The target is a DnaA N-terminal domain-containing protein from Paenibacillus.

Target sequence: MNLLERRLVSLMKQMSTEEQQDLCIQAGLMIYMKEGLKREEIKINISEDFKSKFERDVNKDEMLWMYALEEIKLYISPIEFETWFLTTKGKYNCDGTLIVLCRTSPQIVWLSRRHDSFIKLMVSTIIGDKVNIKYELLQ

Starting nanobody, numbered sequentially rather than by an antibody scheme: EVQLQASGGGLVQAGGSLRLSCAASRSSFIRLIMGWYRQAPGKQRELVASITRLGRTNYPDSVKGRFAISRDNAENTVYLQMNSLKPEDTAVYYCNTFSASEGQFWGQGTQVTVSS

A model of the two together, with the target as the first chain:
């Protein structure tokens, strides 16, 4: 284990379990985003089965909202998160639009009226760019 | 209610650096998205930097690479390191926080003036 790895382990030991989880989520998403952006630069000697499973299991157009949900639950009560956010899904389009897919019409109204500014700030900060948010019913 | 106190503004020559800070008085600081905005005379207020609890950040192209936001959850403080300052960075800088339950809160602005 190199010097940087030893330093990281030492720092993690000083963190709460919640802080350790936050670090792991953030690091995982940073690696995922970096690998996605540099895919053409990576020469990977990986079986075709593994590549197919990786792309299927890690749907990048859904990854943004999944990360956003992990952030959001740190900002609100568990009851509020379970009521309004837990069952939602998201699709991030290449045009910079995030579609938040809701199970019910009351979810759409609540999120779009009470939380739209919060969600927009959160998501734009996560991706480091502007984002448009739309709320739709799940089919 | 959240009380915000911004400091660190002043006069600096082009190419120089400043570090702004904003202390929040609220014990629930870790549940806040923090940001910096600026407003030049005759212009609309614009986002300069934002940061999530997990450390994701966003900057407009005009400051990307020159400005860095950071937060210290233990000290309830957010910072904006501004490097390679240009005259067009002259503005009143506001720290801002967003509570999911209570909406936006604004600090008092601090003047940053960059002389050529």
């Amino acid at each position: 284990m190199n010097l940087l790895e030893r330093r990281l382990v030492s720092l993690m030991k000083q963190m709460s379990t919640e802080e350790q989880q936050d670090l792991c989520i953030q690091a995982g998403l940073m690696i995922y985003m970096k690998e996605g952006l540099k895919r053409e630069e990576i020469k990977i000697n990986i079986s075709e089965d593994f590549k197919s499973k990786f792309e299927r299991d890690v749907n990048k157009d859904e990854m943004l909202w999944m990360y956003a949900l992990e952030e959001i639950k740190l900002y609100i009560s568990p009851i509020e998160f379970e009521t309004w956010f837990l069952t939602t899904k998201g699709k991030y389009n290449c045009d910079g639009t995030l579609i938040v897919l809701c199970r019910t019409s009351p979810q759409i109204v609540w999120l779009s009226r009470r939380h739209d500014s919060f969600i927009k700030l959160m998501v734009s900060t996560i991706i480091g760019d502007k984002v448009n948010i739309k709320y739709e019913l799940l089919q | 209610e959240v009380q915000l106190q911004a400091s660190g503004g002043g006069l600096v020559q082009a190419g120089g650096s400043l570090r702004l800070s904003c202390a929040a008085s609220r014990s629930s600081f870790i549940r806040l998205i923090m940001g910096w905005y600026r407003q030049a005379p005759g212009k609309q207020r614009e986002l300069v930097a934002s940061i999530t609890r997990l450390g994701r950040t966003n900057y407009p192209d005009s400051v990307k690479g020159r400005f860095a936001i950071s937060r210290d959850n233990a000290e309830n403080t957010v910072y904006l390191q501004m490097n390679s300052l240009k005259p067009e960075d002259t503005a009143v800088y506001y720290c801002n926080t967003f509570s999911a339950s209570e909406g936006q809160f604004w600090g008092q602005g601090t003047q940053v003036t960059v002389s050529s």

All structures and binding outcomes described here come from a prediction model, not from measurement.

The first variant introduces p.Ser50Asn into CDR2 of the starting nanobody, our initial template. Ser50 rests against the target's Thr125 and hydrogen bonds to it. Given this mutation, the variant is expected to fall far short of the template in binding. The model cannot place it reliably on the target, perhaps because the longer amide does not fit where a small hydroxyl did. Ser50 stays.

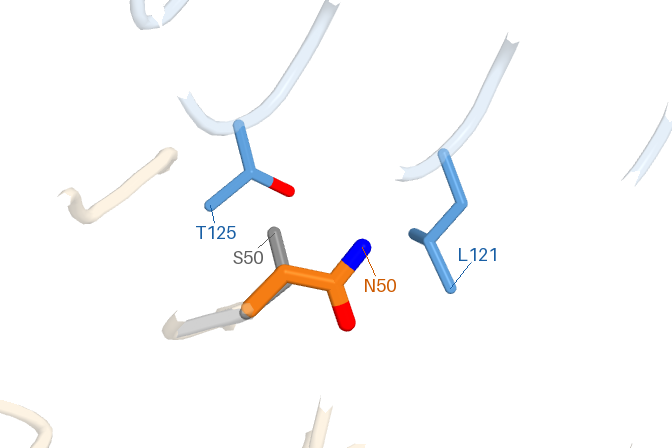
Close-up of p.Ser50Asn near target Leu121 and Thr125, with the old side chain gray, the new one orange and target residues blue. Throughout, dashed lines are the polar contacts of just the one model drawn; the text goes by what most predictions agree on, which may be fewer bonds.

Also in CDR2, p.Leu54Ile alters a residue that lies against target Glu71 and Leu74 and hydrogen bonds to Glu71 through its backbone. It would seem that the mutation leaves predicted affinity lower. No dependable pose emerges. Isoleucine is as hydrophobic as leucine but branches nearer the backbone, which suggests that shape matters here. The template is unchanged.

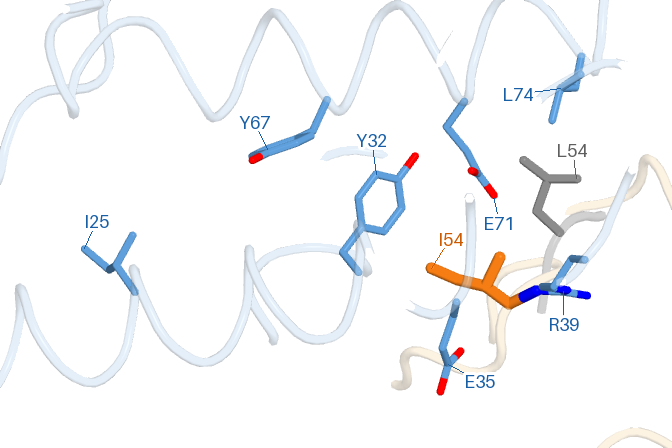
The p.Leu54Ile site, with target residues including Tyr67, Glu71 and Leu74.

In CDR1, p.Leu32Met changes a residue that only grazes target Tyr75. When binding is modelled for this variant, the result is a large gain over the template. Met32 also just brushes Tyr75, so the contacts do not explain the gain, although a flexible, unbranched side chain might help the loop settle. This variant becomes the template.

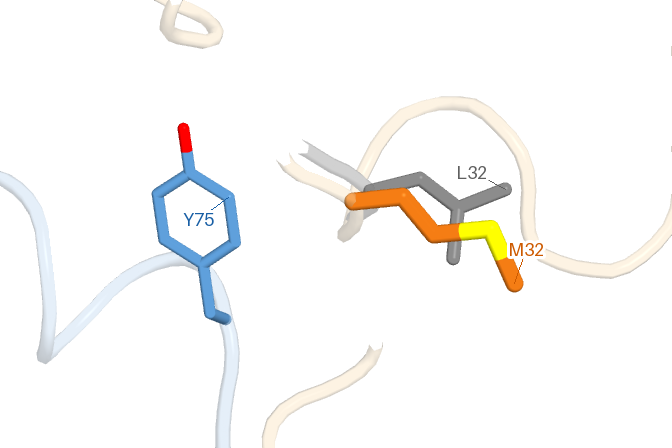
The p.Leu32Met site beside target Tyr75.

The pair p.Arg31Leu and p.Arg56Leu replaces two binder arginines. Arg31 leans on target Tyr75, while Arg56 touches target Ile126 and hydrogen bonds to its backbone. The model says the pair greatly weakens the interface, and it offers no trustworthy pose. Leucine lacks arginine's reach and hydrogen bond donors, but either position could be responsible. Both mutations are dropped.

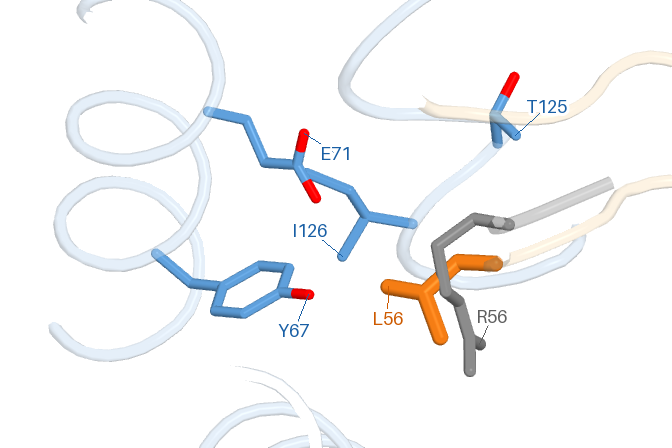
The p.Arg56Leu site among target Tyr67, Glu71, Thr125 and Ile126.

Next, p.Leu54Arg accompanies p.Arg56Val, changing the binder residues that meet target Glu71 and Leu74, and target Ile126, respectively. By the model's reckoning, this variant is a much weaker binder than the template. Its position on the target is uncertain. Arginine may suit the hydrophobic Leu74 poorly, or valine may be too short at position 56. Neither is kept.

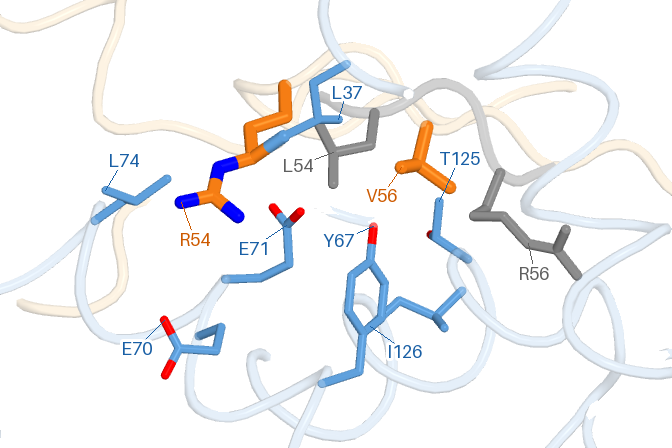
Mutations p.Leu54Arg and p.Arg56Val, with target residues including Glu71, Leu74 and Ile126.

Another variant combines p.Thr52Ser with p.Leu54Gln. In CDR2, Thr52 hydrogen bonds to target Glu71 and nestles against it and Thr125, while Leu54 covers target Glu71 and Leu74. Given these mutations, the variant is expected to bind far less well than the template. Ser52 only skims Glu71, Tyr75 and Thr125, and Gln54 keeps Glu71 but loses Leu74. Binder Arg31 also slips off target Tyr75, and binder Asn58 off Thr125. Removing hydrophobic surface probably loosens the fit, and the template stands.

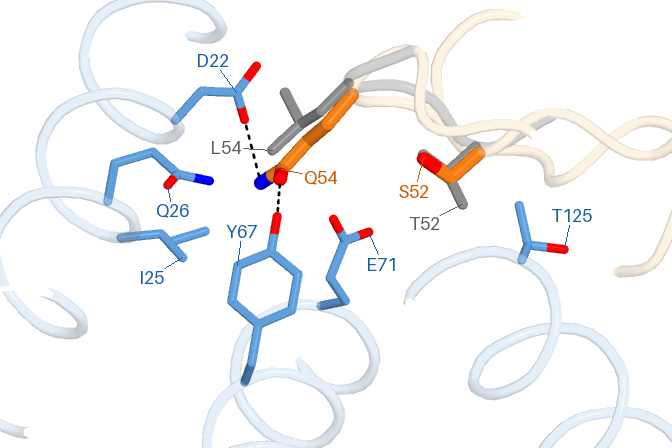
Mutations p.Thr52Ser and p.Leu54Gln, with target residues including Tyr67, Glu71 and Thr125.

At the far end of CDR2, p.Arg56Tyr joins p.Asn58Arg. Arg56 holds target Ile126, while Asn58 touches target Ser124, Thr125 and Gly128 and hydrogen bonds to the backbone of Asp129. It would seem that the pair leaves predicted affinity higher. Tyr56 spreads over target Ser10, Glu71, Thr125 and Ile126. Arg58 hydrogen bonds to Ser124 and lies along Thr125 and the loop from Gly128 to Lys130, and binder Thr52 now reaches target Met122. Broader coverage by a ring and a long side chain plausibly outweighs the lost bonds to the target backbone. Both mutations enter the template, and they share the credit.

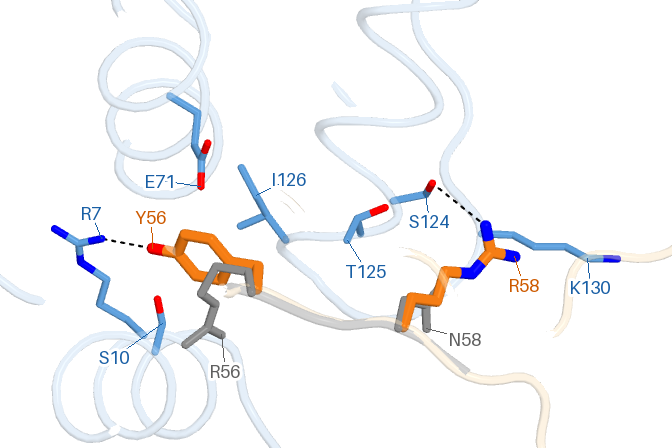
Mutations p.Arg56Tyr and p.Asn58Arg, with target residues including Glu71, Ser124, Thr125, Ile126 and Lys130.

The mutations p.Tyr56Asn and p.Phe98Ile exchange that tyrosine and a CDR3 phenylalanine that sits against target Ser117, Phe118 and Leu121. Modelled binding shows a loss relative to the template. Asn56 hydrogen bonds to target Lys34, Tyr67 and Glu71 and still touches Thr125 and Ile126, but Ile98 loses Ser117, and binder Thr52 loses Met122. The new polar contacts apparently cannot make up for the packing given up, so both rings stay.

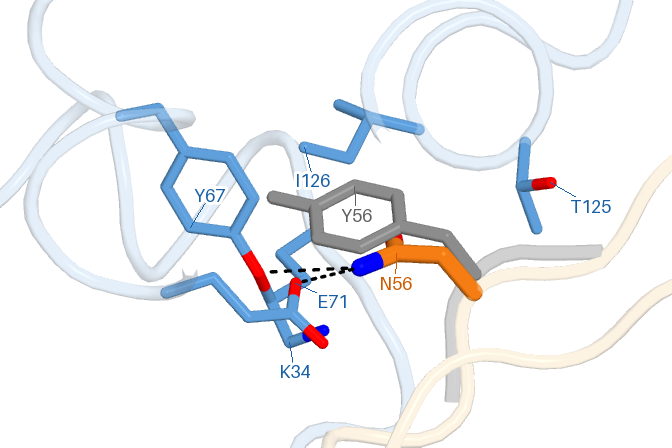
The p.Tyr56Asn site among target Lys34, Tyr67, Glu71, Thr125 and Ile126.

Within CDR3, p.Phe98Leu is paired with p.Ala100Tyr. Phe98 covers target Ser117, Phe118 and Leu121, while Ala100 touches Phe118 and makes a backbone hydrogen bond to target His115. The model says the pair leaves the interface about as strong as before. Leu98 gives up Ser117. Tyr100 retains alanine's contacts, extends to target Ile76 and Phe85, and adds hydrogen bonds to Trp110 and His115. A gain at one position may offset a loss at the other, or both may be neutral. The template is retained.

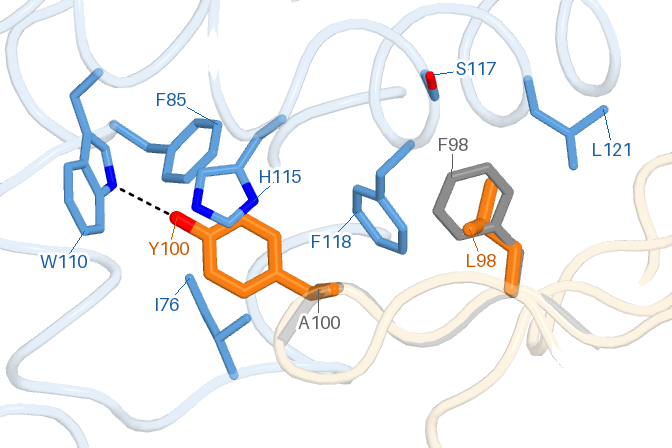
Mutations p.Phe98Leu and p.Ala100Tyr, with target residues including Trp110, His115, Phe118 and Leu121.

The pair p.Met34Ala in CDR1 and p.Ser101Asp in CDR3 concerns residues with no persistent target contact. By the model's reckoning, this variant is a stronger binder than the template. Ala34 remains out of contact, and Asp101 lies near target Glu80, where like charges would normally repel. The contacts therefore do not explain the gain, which may arise within the nanobody and cannot be assigned to either mutation. Both are carried forward.

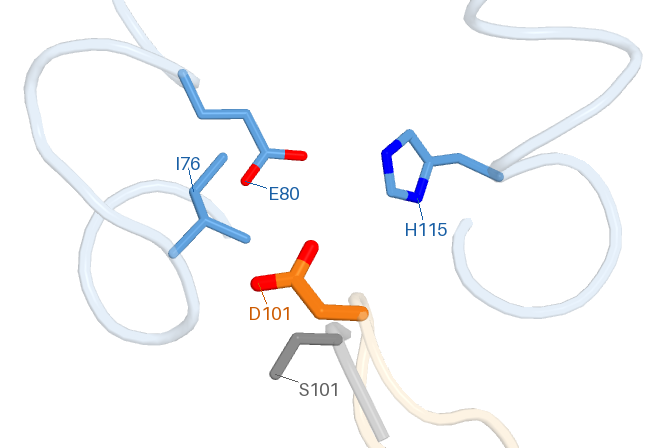
The p.Ser101Asp site near target Ile76, Glu80 and His115.

Back in CDR2, p.Ser50Asp comes with p.Arg58Asn. Ser50 hydrogen bonds to target Thr125, while Arg58 bonds to Ser124 and lines the adjoining target loop. Given these mutations, the variant is expected to fall well below the template in binding. The nanobody shifts on the target, and neither new residue keeps a lasting contact. Since Asn58 was compatible with the original pose, suspicion falls on Asp50, whose charge would be costly to bury, but the pairing leaves this unproven. Both are discarded.

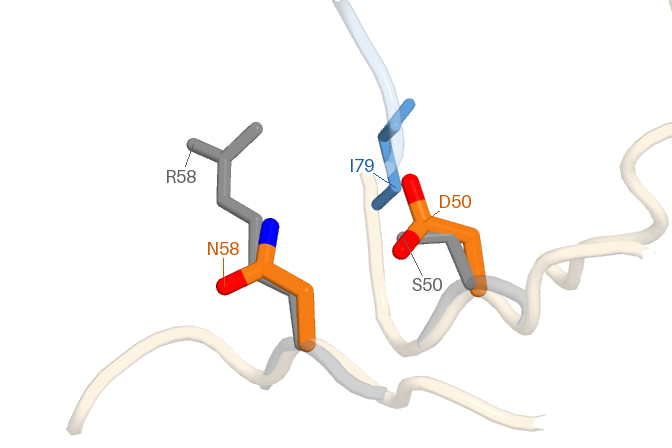
Mutations p.Ser50Asp and p.Arg58Asn, drawn with target Ile79.

With p.Thr52Lys and p.Tyr56Ser, the changes fall on a threonine wedged among target Glu71, Met122 and Thr125 and a tyrosine covering Glu71, Thr125 and Ile126. It would seem that the pair leaves predicted affinity much lower. The model finds no convincing arrangement. Lysine could in principle pair with Glu71, but it may be too long for this site, and serine offers little of tyrosine's surface. The template stays.

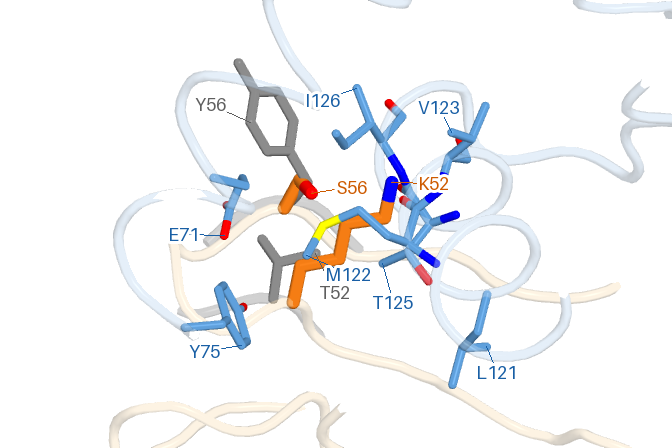
Mutations p.Thr52Lys and p.Tyr56Ser, with target residues including Glu71, Met122, Thr125 and Ile126.

The mutation p.Arg53Pro alters a CDR2 residue that lies against target Leu74 and Tyr75, hydrogen bonding to the backbone of Leu74 and, through its own backbone, to Tyr75. When binding is modelled, the result is a heavy loss relative to the template. No reliable pose is found. Proline has neither a backbone NH nor a polar side chain, and it restricts loop geometry, any of which could undo these contacts. Arg53 is kept.

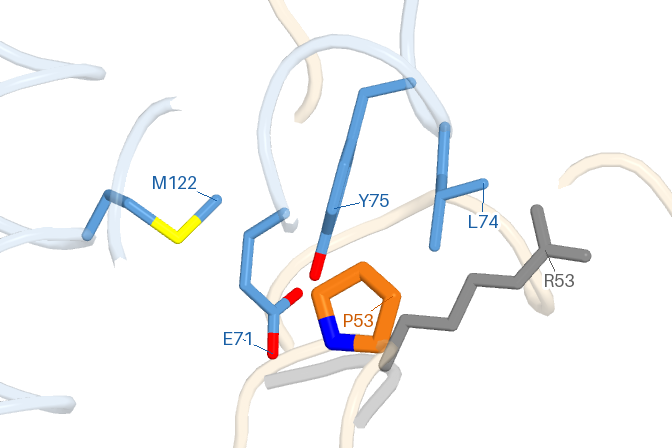
The p.Arg53Pro site beside target Glu71, Leu74, Tyr75 and Met122.

Next, p.Met32Tyr is combined with p.Phe98Ile. Met32 lightly touches target Tyr75, and Phe98 meets target Ser117, Phe118 and Leu121. The model says these mutations weaken the interface severely. Tyr32 still only brushes Tyr75, Ile98 again loses Ser117, and binder Arg31 trades its packing against Tyr75 for a hydrogen bond to that residue's backbone. A bulky ring may disturb CDR1, though Ile98, now seen in two weaker variants, may contribute. Neither is adopted.

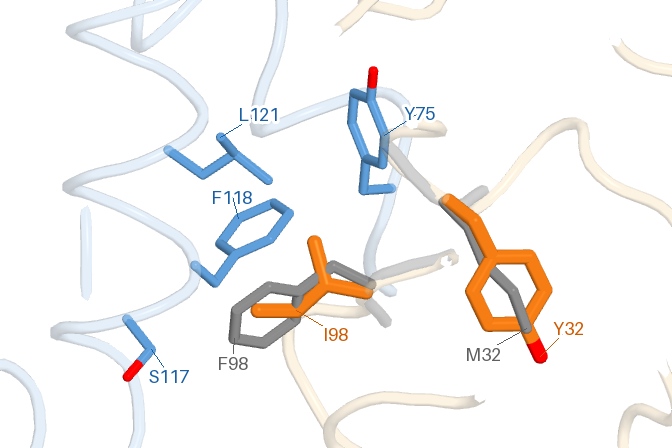
Mutations p.Met32Tyr and p.Phe98Ile, with target Tyr75, Ser117, Phe118 and Leu121.

On its own, p.Leu54Phe enlarges the binder residue resting on target Glu71 and Leu74. By the model's reckoning, the variant is a far weaker binder than the template. It cannot be positioned with confidence. Together with the isoleucine result, this suggests that the site needs leucine's shape as well as its hydrophobicity. Leu54 remains.

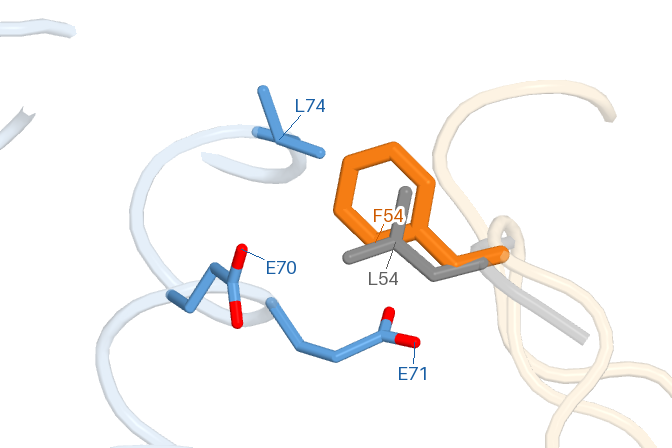
The p.Leu54Phe site beside target Glu70, Glu71 and Leu74.

The mutation p.Ile51Val shortens a CDR2 residue in marginal contact with target Thr125. Given this change, the variant is expected to roughly equal the template in binding. Val51 makes the same faint contact, so the missing carbon probably contributes little to the interface. The template keeps Ile51.

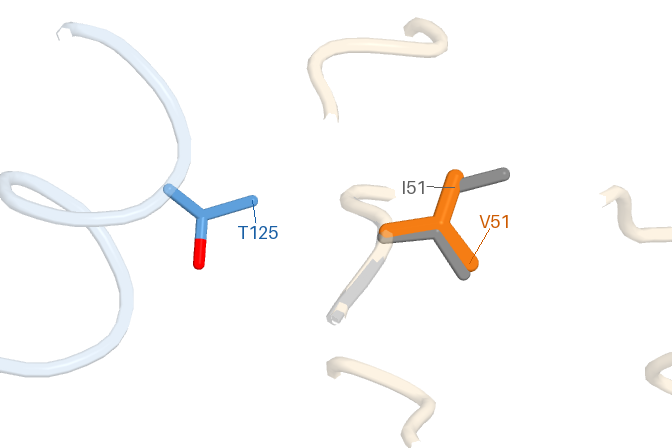
The p.Ile51Val site near target Thr125.

The mutation p.Thr52Leu replaces the binder residue that hydrogen bonds to target Glu71 and also touches Met122 and Thr125. It would seem that this leaves predicted affinity about where it was. Leu52 cannot make the hydrogen bond, but it keeps the packing and adds Ile126. Meanwhile, binder Tyr56 gains a hydrogen bond to target Arg7, and binder Arg58 loses contact with Asp129. Extra hydrophobic contact may compensate for the missing bond. Thr52 is retained.

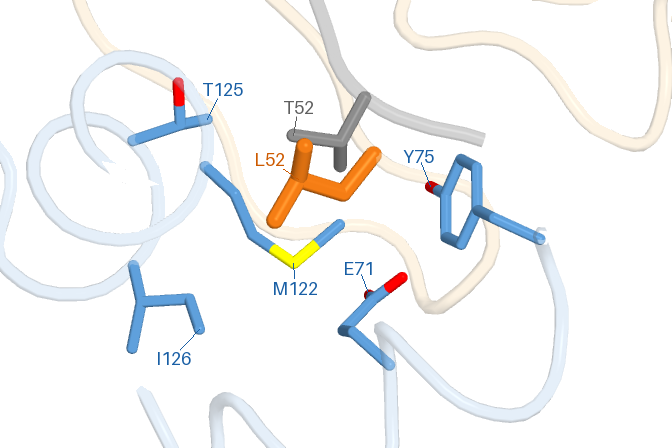
The p.Thr52Leu site among target Glu71, Tyr75, Met122, Thr125 and Ile126.

The best design overall carries p.Leu32Met, p.Met34Ala, p.Arg56Tyr, p.Asn58Arg and p.Ser101Asp. It is predicted to bind far better than the starting nanobody, with a confidently modelled interface.

Final sequence: EVQLQASGGGLVQAGGSLRLSCAASRSSFIRMIAGWYRQAPGKQRELVASITRLGYTRYPDSVKGRFAISRDNAENTVYLQMNSLKPEDTAVYYCNTFSADEGQFWGQGTQVTVSS

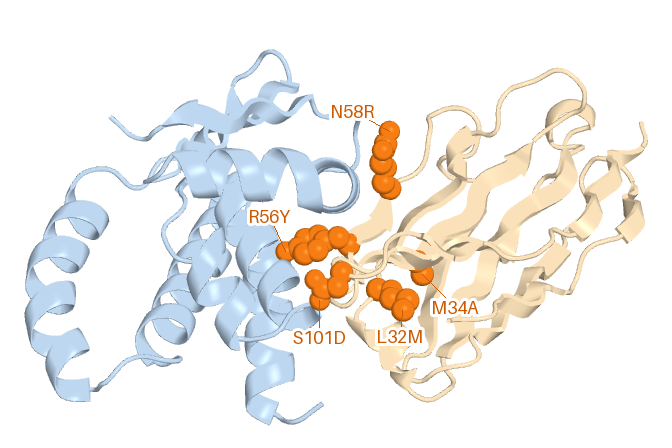
The whole final complex, with the target pale blue, the binder pale orange and the side chains that differ from the start as orange spheres.

Against this target, the predictions favor a closely fitted CDR2 across the helices bearing Glu71, Leu74, Tyr75 and Thr125. In the binder, that means a small serine at 50, threonine or leucine at 52, arginine at 53 and leucine at 54. Tyrosine at 56 and arginine at 58 are favored together, covering the target from Ser124 toward Lys130.

The binder's Arg31 rests on target Tyr75, while Ile33, never varied, and Phe98 supply hydrophobic contact around target Phe118 and Leu121. Position 100 bonds to target His115 through its backbone and accepts tyrosine, at least alongside Leu98. Met32 and the pairing of Ala34 with Asp101 are also favored, for reasons the contacts do not reveal.

The predictions argue against asparagine at 50, proline at 53, and isoleucine or phenylalanine at 54. Paired mutations also caution against charge at 50 or 52, small residues at 56, tyrosine at 32 and isoleucine at 98. Throughout, they favor preserving shape and packing over simply adding hydrogen bonds.